The target is sirohydrochlorin ferrochelatase from Mesangiospermae, possibly a single domain of it.

Target sequence: MLESLSLPPQNALKRGNHGSSVGEFRANPDRTLPKSVKLHRVPSRTKYVPTRSLSITGNGGVTKSLRGVGSRDGVIIVDHGSRRRESNLLLNEFVAMFRERSGYPIVEPAHMELAEPSIKDAFGLCVQQGAQRVIVSPFFLFPGRHWNQDIPSLTAEAAKEHPDVAYIVTAPLGLHELLVDVMNDRIEHCLRHAQGDADECAVCAGTGKCRLY

Starting minibinder: QYLDEDGELTQSGLNRLRVAIQRGDLSYEEFQYYKRVIREFLARNGEPEFNRYLGPEYERVFARAEERYAAQ

All structures and effects of sequence changes described here come from a prediction model, and none has been measured.

The first candidate makes the changes R52F and L54I in the starting design, which serves as the reference. Binder R52, in a loop, touches target A202, while L54 opens the third helix and rests against target N92, E93 and A96. Both hydrogen-bond to E93 through their backbones. By the model's reckoning, the variant is about as good a binder as the reference, which stays in place. F52 leaves A202 and I54 no longer leans on E93, but the backbone bonds survive, which may explain the tolerance.

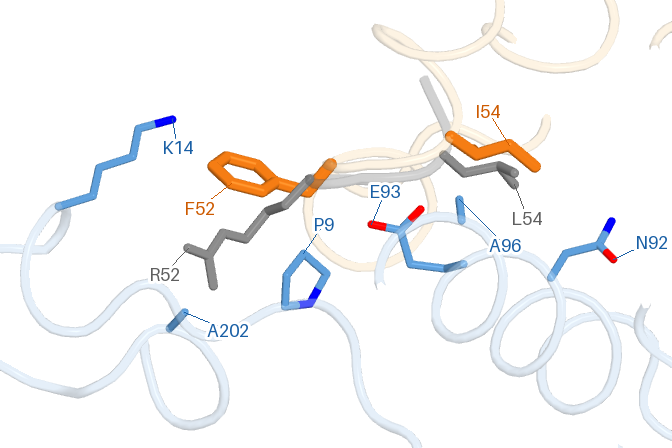
R52F and L54I near target N92, E93, A96 and A202, with old side chains gray, new ones orange and target residues blue. Each close-up shows one of several predicted models, with close polar atoms joined by dashes; the text goes by what most predictions agree on, which may be fewer bonds.

Q11A and R18Q both fall in the binder's first helix. Q11 lies against target N88 and L89 and hydrogen-bonds to N92 and the backbone of R85. R18 forms a salt bridge with target E108 and touches the like-charged R99. In the prediction, the pair appears to impair binding severely and is dropped. The model finds no dependable placement for the binder. Alanine gives up reach and glutamine gives up charge, and either loss could be responsible.

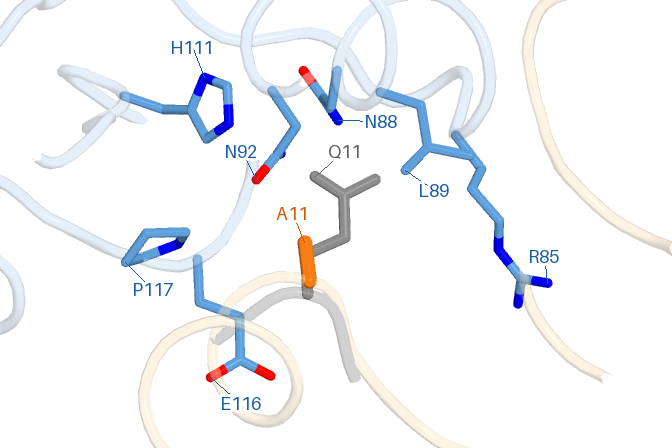
Q11A among target R85, N88, L89 and N92.

The next candidate combines R18Q with V19Q. Next to the R18 salt bridge, binder V19 sits against target L125 and Q129. Following these changes, the binder is predicted to bind far more weakly, so neither is kept. Its position on the target becomes uncertain. Besides removing the charge that pairs with E108, the candidate puts a polar amide where valine met a leucine, probably a poorer match.

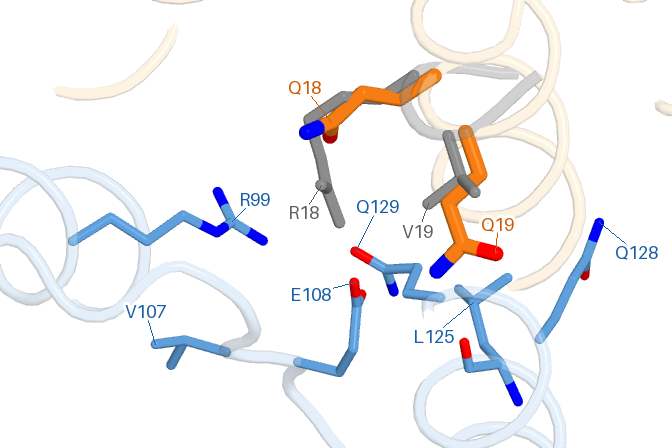
R18Q and V19Q near target R99, E108, L125 and Q129.

Y53F removes a hydroxyl from the loop before the binder's third helix. Y53 stretches across target E93, A96, M97 and E100 and bonds to E93 through its backbone. The model rates the Y53F variant a much weaker binder than the reference, and it is set aside. F53 still touches E93 and M97 but loses A96, E100 and the backbone bond, while binder Q11 lets go of target R85. The hydroxyl may help seat the ring on this partly acidic surface, holding the loop in position.

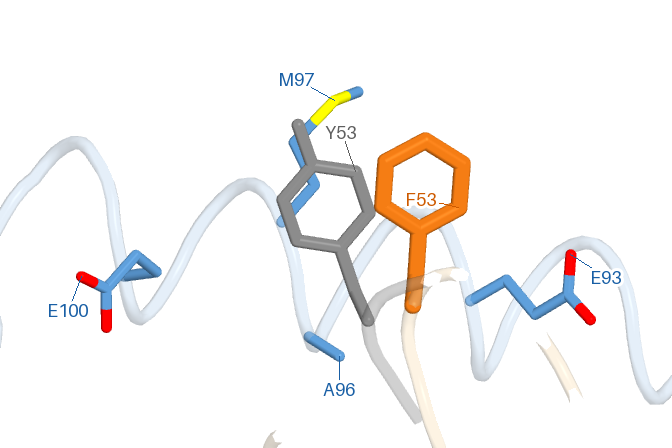
Y53F beside target E93, A96, M97 and E100.

R52K swaps one positive side chain for another at the binder position that touches target A202 and makes a backbone bond to E93. The change appears to improve predicted binding, and this candidate becomes the reference. K52 keeps the backbone bond but leaves A202, and binder Q11 loses its hydrogen bond to target N92. These contacts do not explain the gain.

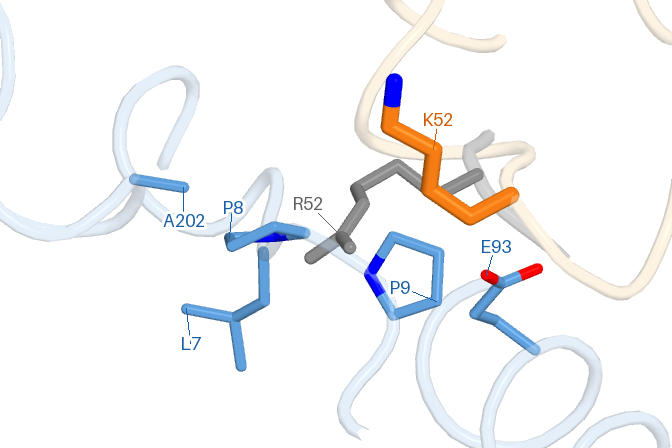
R52K with target E93 and A202.

P48V replaces a proline in the binder's second helix that has no lasting contact with the target. Following P48V, the binder is expected to bind more weakly, and the reference keeps its proline. The valine makes no lasting contact either, so any cause is probably indirect, such as altered backbone geometry ahead of the loop.

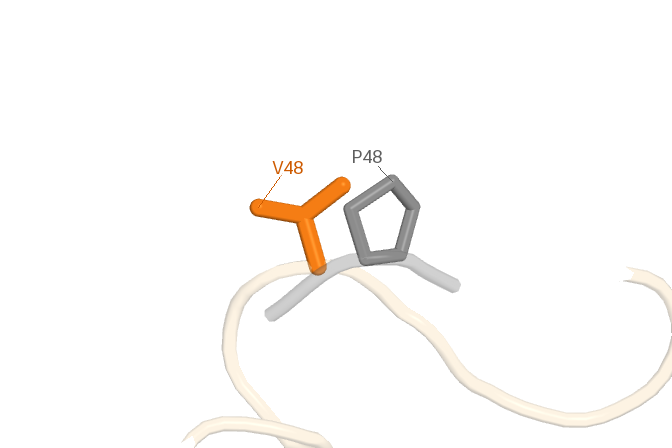
P48V, with no target residue near enough to draw.

E47K and E57Y replace binder glutamates. E47, in the second helix, does not regularly meet the target. E57, in the third, touches target A96 and forms a salt bridge with R99. By the model's reckoning, the variant is a weaker binder than the reference and goes no further. K47 stays clear of the target, and Y57 touches R99 without the charge pairing. The binder shifts, and its Q11 gains hydrogen bonds, but R16, R18 and F50 lose contact with target L125, R99 and L89, respectively. The missing salt bridge is a plausible cause, though E47K may contribute.

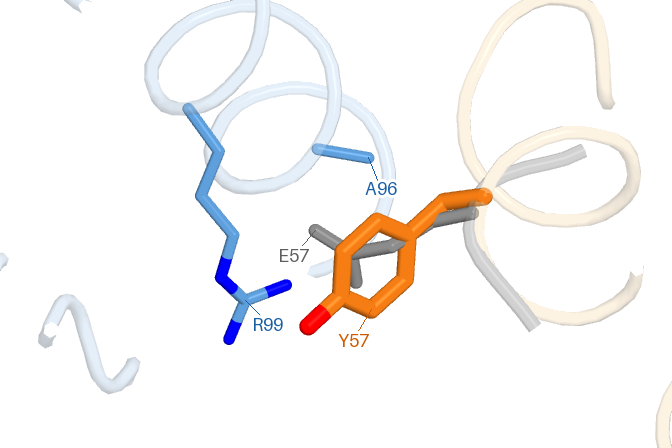
E57Y beside target A96 and R99.

R23E and L54F come next. Binder R23 hydrogen-bonds to the backbone of target Q128, and L54 fits against target N92, E93 and A96. Together they appear to impair modelled binding greatly, and both are discarded. No reliable complex emerges. Glutamate cannot donate a hydrogen bond as arginine does, and phenylalanine may be too bulky for the leucine's place against the target helix.

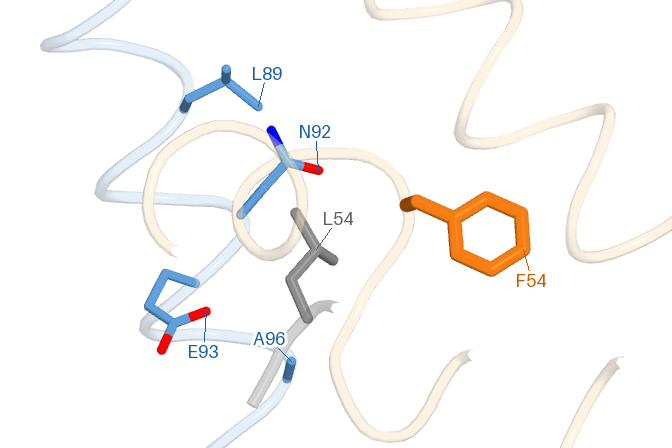
L54F near target L89, N92, E93 and A96.

R18Y and R23A remove the binder arginines that reach target E108 and the Q128 backbone. With these changes, the binder is predicted to bind far more weakly, and the reference stands. The model cannot settle on a binding arrangement. Tyrosine offers E108 no opposite charge and alanine cannot reach Q128, but this candidate does not separate the two effects.

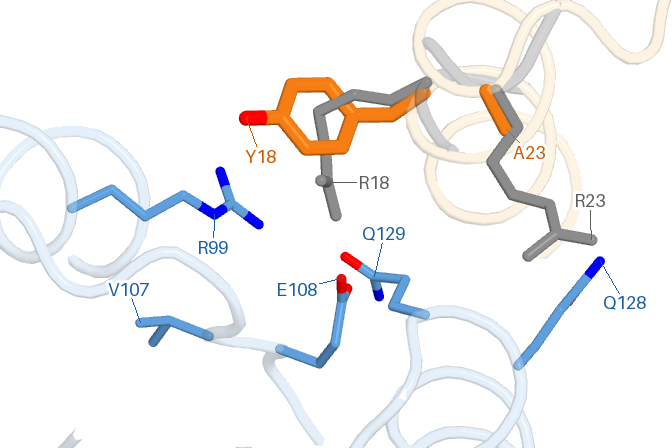
R18Y and R23A with target R99, E108, Q128 and Q129.

R23M alone puts an uncharged chain in place of the binder arginine that bonds to target Q128. The model judges the variant about as good a binder as the reference, so R23 stays. The binder moves, and M23 only grazes target Q128 and Q129. The hydrogen bond thus seems dispensable, which suggests that its loss alone does not account for the previous two results.

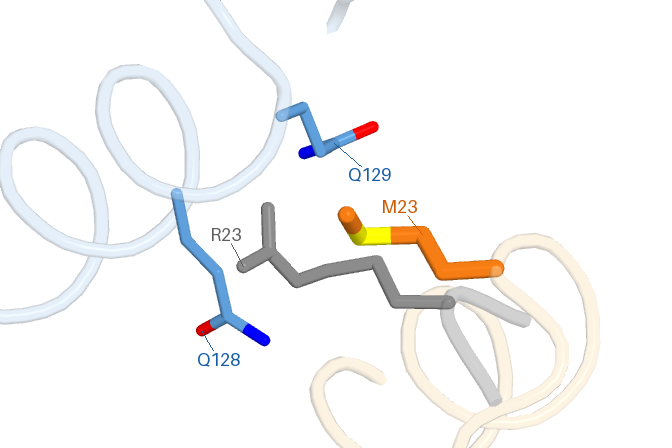
R23M beside target Q128 and Q129.

E49L and F50S sit where the binder's second helix runs into the loop. E49 has no regular partner in the reference, while F50 covers target L89 and L90. The pair appears to have little effect on predicted binding and is not adopted. L49 now meets L90, S50 just brushes target E93, and binder Q11 gains contacts with target N92 and P117. The new leucine may make up for hydrophobic contact lost with the ring.

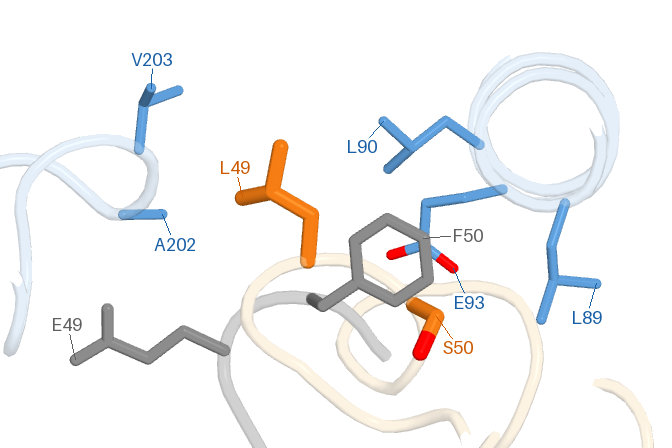
E49L and F50S near target L89, L90 and E93.

The next candidate joins Q11L to P48V. Binder Q11 touches target N88 and bonds to the R85 backbone, while P48 stands off the target. Following these changes, the binder is predicted to bind more strongly, and both enter the reference. L11 lies against N88 and L89, V48 still has no regular partner, and as the binder shifts, its N15 gains a hydrogen bond to target N92. Since P48V alone is unfavorable, the leucine's hydrophobic fit with L89 is the likelier source of the gain, although the changes may act together.

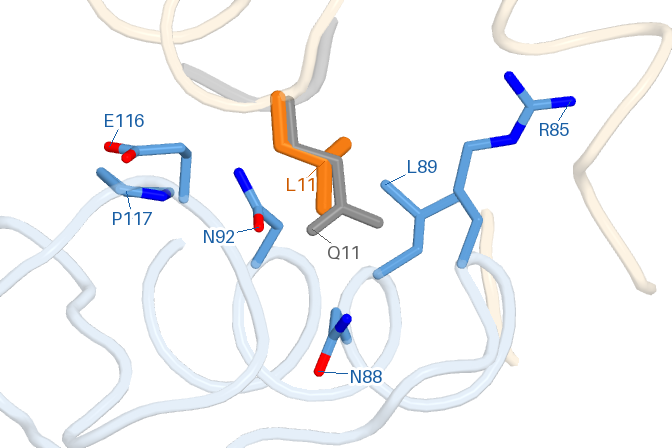
Q11L among target R85, N88, L89 and N92.

A43K lengthens a side chain in the binder's second helix that makes only glancing contact with target H18. By the model's reckoning, the variant is a far weaker binder than the reference, and A43 is retained. The binder no longer has a well-defined position. So slight a contact does not explain this, though a long, positive side chain might crowd or repel the nearby target K14 and R15.

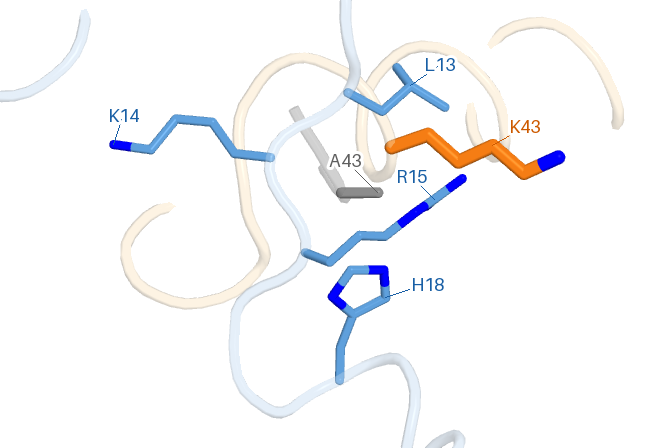
A43K near target L13, K14, R15 and H18.

S12E is paired with R18Q. Binder S12 nestles against target P117, and R18 holds the salt bridge to target E108. In the model, the changes appear to impair binding severely and are left behind. The docking is unreliable, as in the other candidates carrying R18Q. The lost salt bridge is the common thread, but a glutamate close to target E116 could add repulsion.

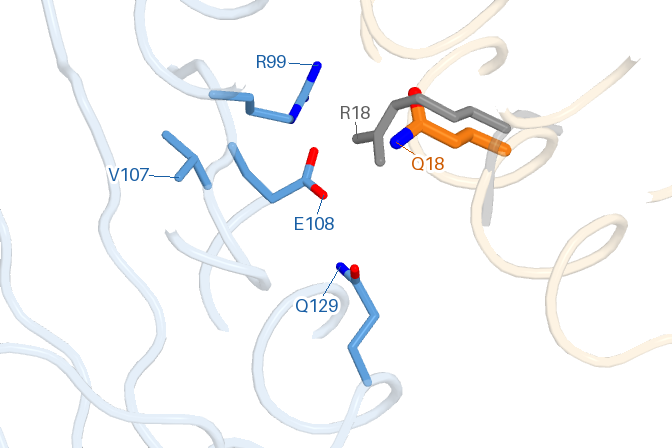
R18Q with target R99, V107, E108 and Q129.

R18K and Y33F are both conservative changes. Binder R18 meets target E108 and R99, whereas Y33, in the second helix, has no persistent target contact. Afterwards the binder is expected to bind more weakly, so the reference is unchanged. The binder shifts, but K18 preserves the salt bridge and the R99 contact, and F33 stays off the target. Keeping the charge may be why the loss is milder than with glutamine or tyrosine at position 18. The remaining cost could come from either change.

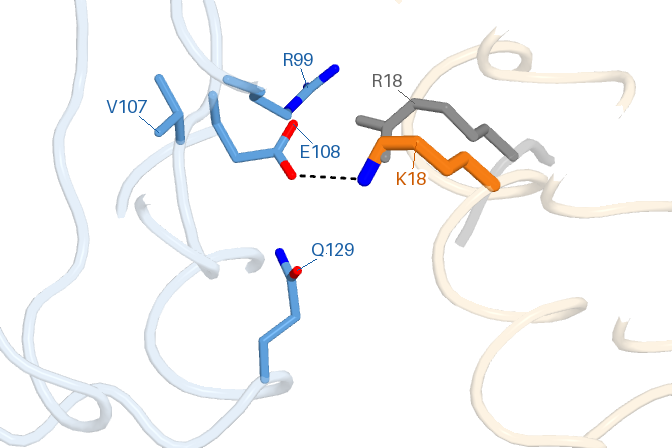
R18K with target R99 and E108.

R18Y and Y53R exchange residue types between the binder's salt bridge to target E108 and its ring contact along target E93, A96, M97 and E100. The model makes this variant a much weaker binder than the reference, and it is not taken forward. No convincing complex forms. Arginine at 53 might suit the nearby glutamates, but the candidate sacrifices both the ring there and the charge at 18, and either could be decisive.

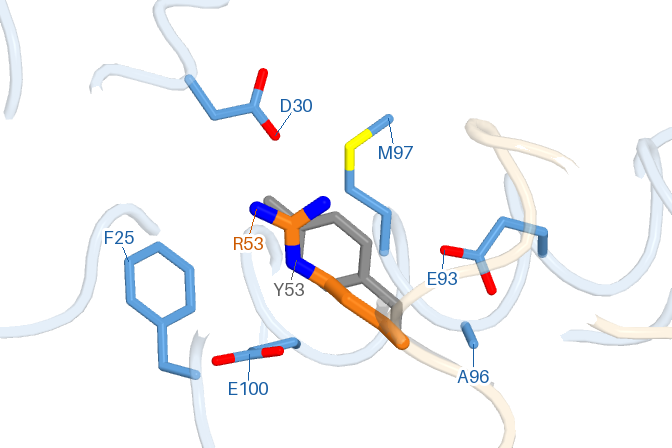
Y53R near target E93, A96, M97 and E100.

E49I is combined with F50S. In the reference, binder E49 only skims target E93, A202 and V203, and F50 rests on target L89. The pair appears to improve predicted binding, and both changes are kept. The binder shifts so that I49 lies across target L89, L90 and E93, and S50 hydrogen-bonds to E93. Binder V48 now reaches target E86, while F41 leaves target R85. Position 49 seems to take over the hydrophobic role while serine adds a polar link. The earlier E49L and F50S candidate has a different background, so it does not establish that isoleucine beats leucine.

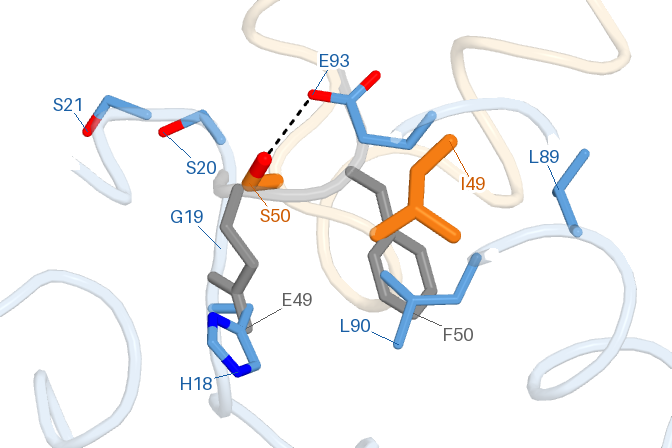
E49I and F50S beside target L89, L90 and E93.

This candidate is the best overall. It carries Q11L, P48V, E49I, F50S and R52K, has a confidently modelled interface, and is predicted to bind far better than the starting design.

Final sequence: QYLDEDGELTLSGLNRLRVAIQRGDLSYEEFQYYKRVIREFLARNGEVISNKYLGPEYERVFARAEERYAAQ

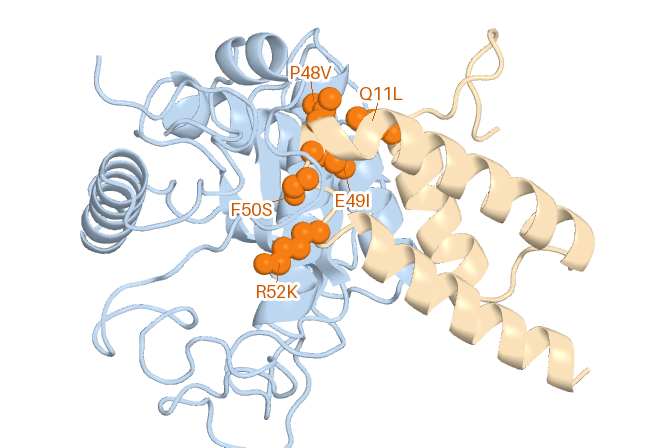
The final complex, with the target pale blue, the binder pale orange and the changed side chains as orange spheres.

The predictions favor a binder that covers the target helix running from R85 to E100. Around target L89 and L90, they favor hydrophobic side chains at binder positions 11 and 49, alongside F41, with N15 and S50 hydrogen-bonding to target N92 and E93. Further along, the binder backbone at 52 to 54 bonds to E93, with lysine preferred at 52, tyrosine at 53 and a leucine-sized side chain at 54. The favored charges are arginine at binder 18 for target E108 and glutamate at binder 57 for target R99. Binder V19 meets target L125, while position 23 tolerates methionine.

The clearest changes to avoid are Y53F, A43K and P48V on its own. Every candidate that neutralizes position 18 also has far weaker predicted binding, though each carries another change. The same caveat applies to the evidence against alanine at 11, glutamate at 12 or 23, glutamine at 19, arginine at 53, phenylalanine at 54 and tyrosine at 57.